The target is UPF0235 protein GR183_08845 from Stappia sediminis.

Target sequence: MVVTISSACPWQETGDGLRLFLRVTPKAAKDGIDGIKTLDDGRKVVLVRVRAIPDKGAANKAVCTVVAKALGVAKSSVALESGSTSRFKTLRIDGDAQQIAASLTALAGSC

Starting minibinder sequence: HNQNFVDPAGYVWTRRDMRLVLRWYLKDVGLSPEAALREFREDYADFAEAFGEERFEALARQVIAEILQ

The two are predicted to dock like this:
Amino acid sequence: MVVTISSACPWQETGDGLRLFLRVTPKAAKDGIDGIKTLDDGRKVVLVRVRAIPDKGAANKAVCTVVAKALGVAKSSVALESGSTSRFKTLRIDGDAQQIAASLTALAGSC
Amino acid sequence: HNQNFVDPAGYVWTRRDMRLVLRWYLKDVGLSPEAALREFREDYADFAEAFGEERFEALARQVIAEILQ
Repeated sequence: MVVTISSACPWQETGDGLRLFLRVTPKAAKDGIDGIKTLDDGRKVVLVRVRAIPDKGAANKAVCTVVAKALGVAKSSVALESGSTSRFKTLRIDGDAQQIAASLTALAGSC
Repeated sequence: HNQNFVDPAGYVWTRRDMRLVLRWYLKDVGLSPEAALREFREDYADFAEAFGEERFEALARQVIAEILQ
């Protein structure tokens, strides 16, 4: 008997933190975290809105700042890992992975 | 400071703002014109509602055509 579990969160715990998967909407009316969206292929992402223009540097910096502020962590603990030119981005967040995951659940919802 | 999408002077979102976003979809994200328009409608539905959905759509199509010219 094979049991398939398909409940992946839009983040992965790592040894020294957490990898967070995002979809970004630039030039939005306000900055913020809007929840979790399930993509057509079953993957999940956290929806992030930023007021910054969709210039690669500005939007990427704004995403890191918005996420750090929402989680209450230092800006230096949040870095763009991949997706600098993509609306789908991966952030690395250094720190206590379980604590960060709990904060993400409170902000964006259960997965 | 006025940091929401509605300026006290009455500006909601400019044609230039729309062009910046649509150019980003087409050139940096690499979407087709049809995909860019579809994503634009979803992501900026609040502006479309405020501006008038038919006018918003018509303007977006015009701006896409200008970018691709």

All structures and outcomes described here come from computation, and none has been measured.

The first mutant combines F5I and D17W in the binder and is predicted to destabilize the complex severely. D17, in helix 1, lies against target K27 and forms a salt bridge with it, while F5, in strand 1, has no lasting contact with the target. Tryptophan removes the charge and adds bulk, a plausible cause, but the mutant cannot be placed reliably enough to tell. The starting design remains the incumbent, the best so far.

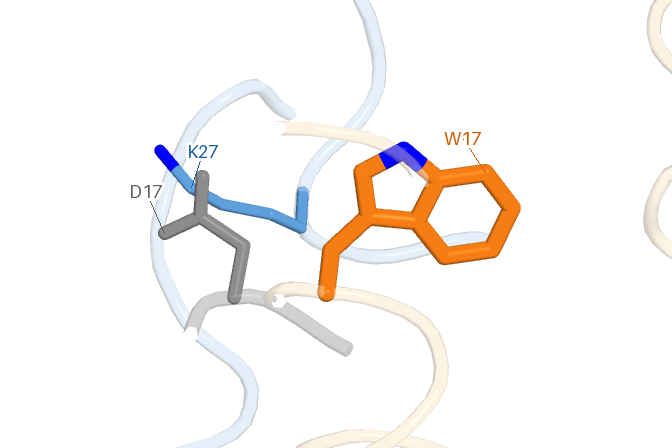
D17W beside target K27, with the old side chain in gray, the new one in orange and the target in blue. In every panel, a dashed line is a polar contact in that particular model; only those that persist from model to model count as bonds in the text.

F47R with L59R scores above the starting design. In helix 2, F47 rests on target A29, which the arginine only grazes; position 59, in helix 3, stays off the target. The new contacts arise in strand 2, where binder Y11 hydrogen-bonds to target K27 and the A28 backbone, and the backbone of binder V12 bonds to K27. Replacing the phenyl ring may let the strand settle against this loop. Both substitutions are carried forward.

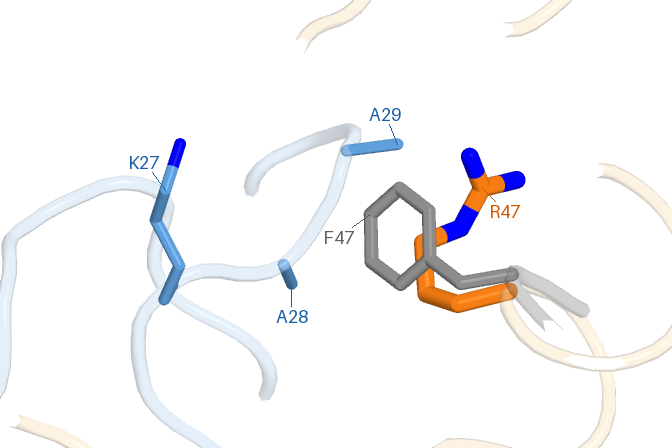
F47R with target K27, A28 and A29.

Pairing D43E with Y44A, both in helix 2, is predicted to destabilize the complex. The glutamate keeps the salt bridges to target R23 and R87 and adds a hydrogen bond to T25. Alanine, however, gives up the tyrosine's packing on target T25 and its hydrogen bond to the P26 backbone. The missing ring is the likelier cost, and neither change is kept.

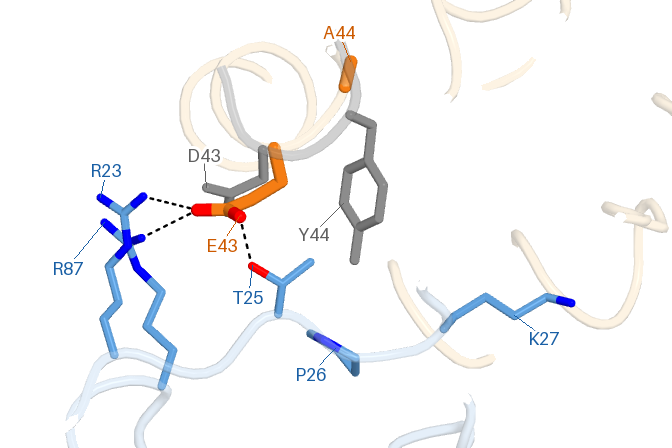
D43E and Y44A with target R23, T25, P26, K27 and R87.

The triple mutant Y11R, L20E and R47Y scores far below the incumbent. Binder Y11 had covered target A28 and A29 and hydrogen-bonded to that loop, while L20, in helix 1, had rested on target P54. Charges may suit these small nonpolar surfaces poorly, but with no dependable model of the complex, the loss cannot be traced to any one substitution.

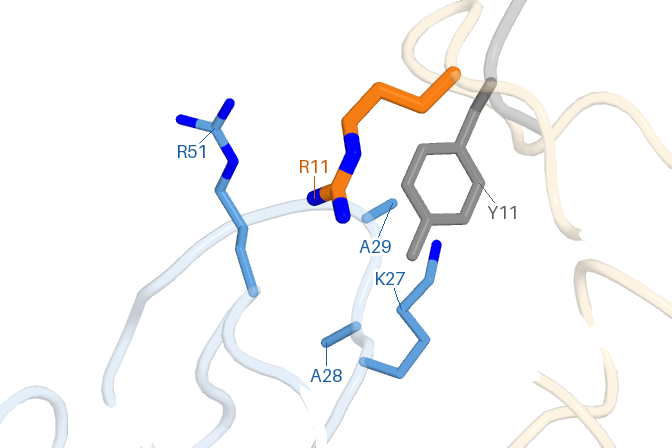
Y11R with target K27, A28, A29 and R51.

V29N and F40L together are predicted to stabilize the complex greatly. In helix 1, valine only leans on target R87, whereas asparagine packs against S86 and R87 and hydrogen-bonds to both the backbone and the side chain of R87. An amide, being donor and acceptor, suits such an exposed loop. Binder W24 also gains a bond to the target T85 backbone, D28 meets T85 and L20 reaches I53, although Y11 loses its hydrogen bonds. Position 40 makes no steady target contact but could contribute indirectly. This mutant becomes the incumbent.

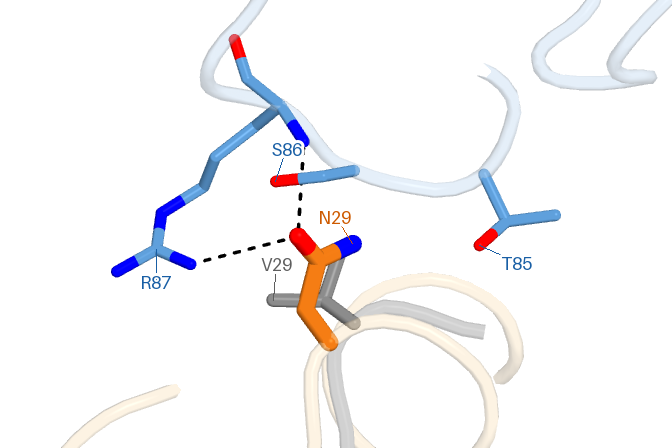
V29N with target T85, S86 and R87.

With W24N and L31K, the design falls far below the incumbent. The indole of binder W24, in helix 1, spans target P26, P54, S86 and R87. Asparagine preserves the hydrogen bond to the T85 backbone but none of that packing, which suggests that the broad ring matters more than the bond. In the binder's loop, K31 also loses the contact that leucine made with target R87.

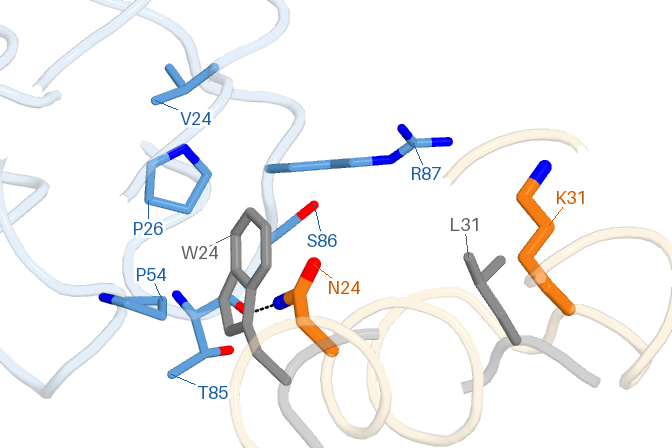
W24N and L31K with target V24, P26, P54, T85, S86 and R87.

A predicted destabilization accompanies Y25F and L31F. Binder Y25, in helix 1, and L31 both pack against target R87, which the phenylalanines scarcely reach. Binder N29 also loses its bond to the R87 side chain. D43 gains a salt bridge to that arginine, but this apparently does not compensate for the looser fit around it.

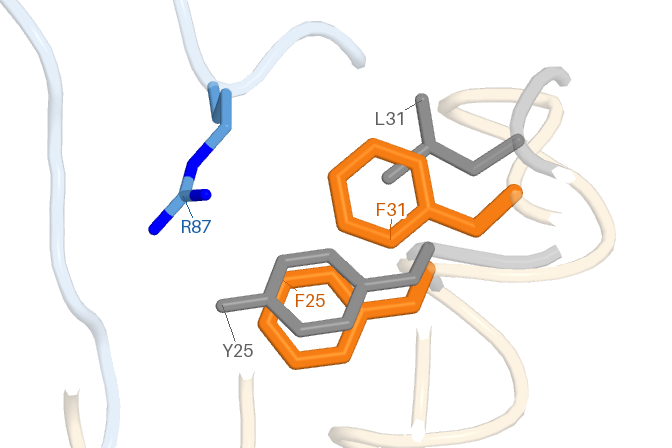
L31F and Y25F with target R87.

E39D with R47A scores about level with the incumbent. In helix 2, the shorter acid keeps the salt bridge to target R87 but no longer packs on it or reaches R23. Alanine drops the contacts that R47 makes in the incumbent with target A29 and the K27 backbone, while binder Y11 regains a bond to that backbone. These contacts seem exchangeable, and the incumbent stays.

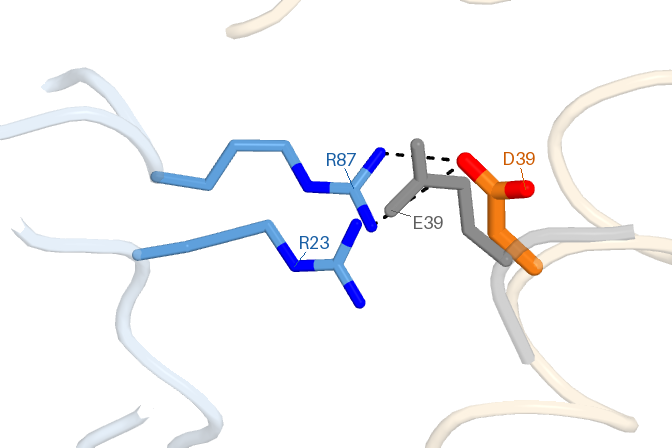
E39D with target R23 and R87.

Y11H and L20F likewise leave predicted stability essentially unchanged. Histidine trades the tyrosine's packing on target A29 for a hydrogen bond to R51, while still lying against that arginine. Phenylalanine retains the leucine's contact with target P54 but not I53. A polar ring at 11 and a hydrophobic group at 20 appear sufficient here, though the pair is not adopted.

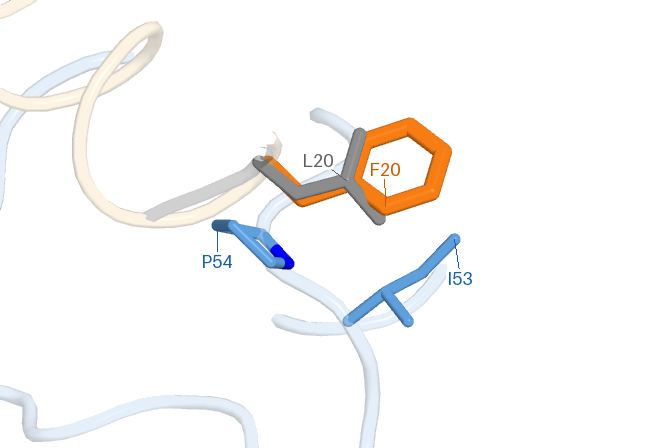
L20F with target I53 and P54.

The mutant carrying D17N and E39K is predicted to destabilize the complex sharply. N17 still lies against target K27 but cannot form a salt bridge. K39 puts a positive charge near target R23 and R87, both formerly paired with the glutamate. Unlike E39D, these changes remove negative charge opposite basic residues, which probably explains the loss, though their shares cannot be separated.

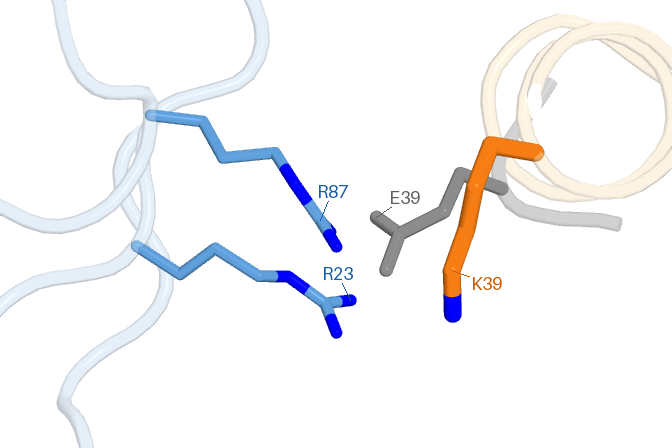
E39K with target R23 and R87.

Combining L31R, D43N and R47T is predicted to stabilize the complex. R31 packs on target R87 despite their like charges, N43 replaces a salt bridge to target R23 with a hydrogen bond, and T47 withdraws from the target. These changes do not themselves explain the gain. It may come from elsewhere, as binder Y11 bonds to the target K27 backbone and packs on A28, and binder V21 meets K27. All three substitutions enter the incumbent.

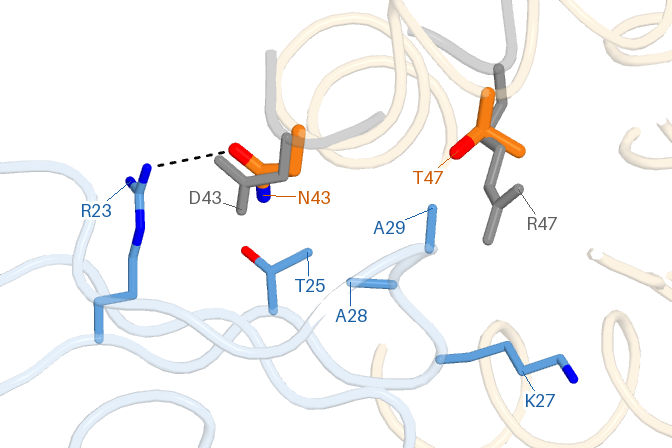
D43N and R47T with target R23, T25, K27, A28 and A29.

D28F with N29D scores far below this new incumbent. Binder position 28 still rests on target T85, and D29 gains a salt bridge to R87 and contact with F88. Yet the asparagine's hydrogen bonds disappear, as do those from binder W13 to the target K27 backbone and from W24 to the T85 backbone. Aspartate cannot donate a hydrogen bond as the amide does, so a charge pair may be a poor exchange here. The bulk of F28 could also contribute.

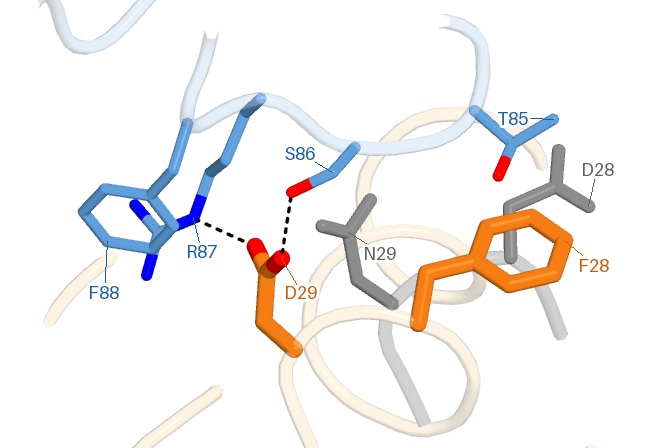
N29D and D28F with target T85, S86, R87 and F88.

A large predicted destabilization follows from Y11F, D28I and N43Y. Without the hydroxyl, binder F11 still covers target A28 and A29 but loses the bond to the K27 backbone. I28 stays on target T85, and Y43 packs on R23 instead of hydrogen-bonding to it. The binder shifts position, weakening the hold of its Y25 and N29 on target R87. Nonpolar packing seems not to replace the lost polar anchors.

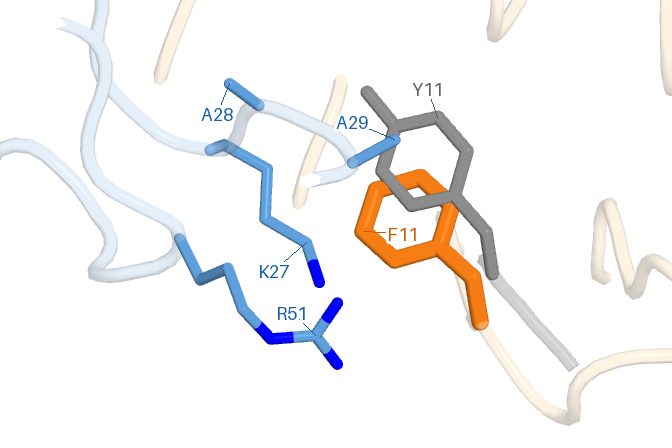
Y11F with target K27, A28, A29 and R51.

Y11W, D17W and L20H yield a mutant that scores far below the incumbent. The original binder residues meet the target's K27 to A29 loop, pair with K27 and pack on I53 and D55, respectively. No reliable arrangement emerges for their replacements. Both mutants containing D17W behave this way, which casts suspicion on that substitution without isolating it.

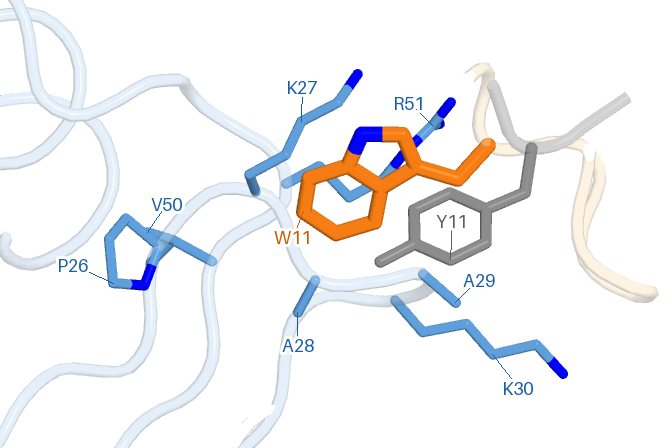
Y11W, laid onto the earlier design's pose, with target P26, K27, A28, A29, K30, V50 and R51.

N43S with Y44F makes little difference to predicted stability. Serine gives up the hydrogen bond to target R23 and only brushes R23 and T25. Phenylalanine loses the bond to the target P26 backbone but still packs on T25 and P26. Set beside the earlier mutant containing Y44A, this suggests that the ring matters more than its hydroxyl. The incumbent is retained.

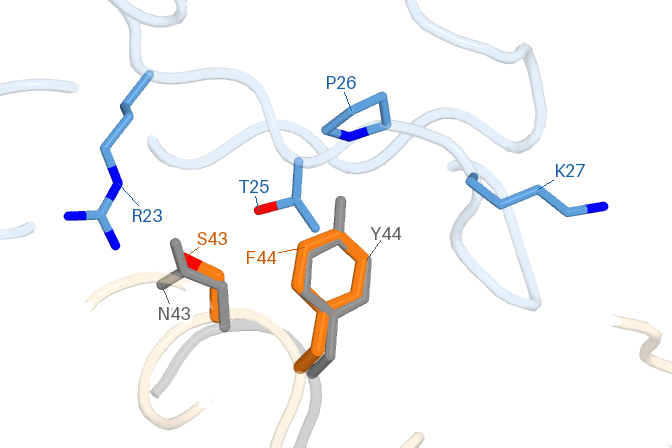
Y44F and N43S with target R23, T25, P26 and K27.

Y11L, V21W and N29Y are together predicted to destabilize the complex strongly. Leucine touches target A29 but loses A28 and the bond to the K27 backbone, and W21 keeps target P54 but leaves K27. Y29 reaches target F88 and still hydrogen-bonds to R87, though no longer to its backbone. Binder Y25 and R31 come away from R87, and L20 from I53, so the larger rings may be displacing their neighbors.

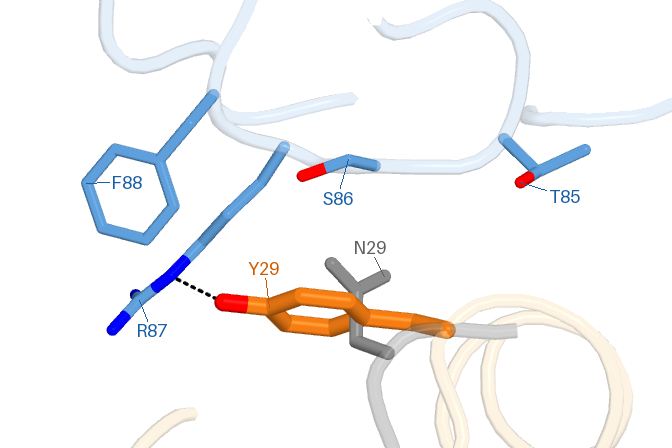
N29Y with target T85, S86, R87 and F88.

The best design overall is the incumbent established by L31R, D43N and R47T. Relative to the start it carries V29N, L31R, F40L, D43N, F47T and L59R, and it scores far above that design, with a confidently predicted interface.

Final sequence: HNQNFVDPAGYVWTRRDMRLVLRWYLKDNGRSPEAALRELRENYADTAEAFGEERFEARARQVIAEILQ

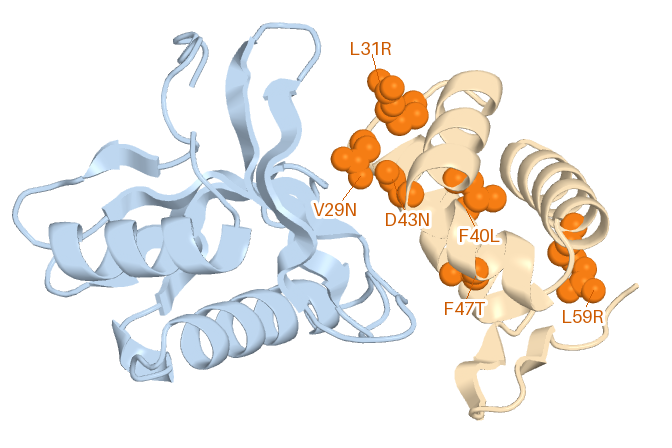
The final complex, with the target in pale blue, the binder in pale orange and side chains that differ from the start as orange spheres.

The predictions favor a binder that holds two target loops, around K27 and R87, although no substitution was tested alone. At target K27, they favor an acid at binder position 17, supported by hydrogen bonds from V12 and W13 and a compact valine at 21. A polar ring at 11, tyrosine or histidine, suits the adjoining surface. Around target R87, they favor asparagine at 29 to engage backbone and side chain, an acid at 39, and Y25 with leucine or arginine at 31 for packing.

Between these loops, the models favor tryptophan at binder position 24 across target P26 and P54, an aromatic ring at 44 on T25 and P26, and a hydrophobic residue at 20 near I53 and P54. Position 43 accepts small polar residues, and 47 need not touch the target. The changes to avoid, on these predictions, are removing the acids at 17 and 39, stripping the rings from 24 and 44, placing bulky or hydrophobic groups at 28, and exchanging the amide at 29 for an acid or a ring.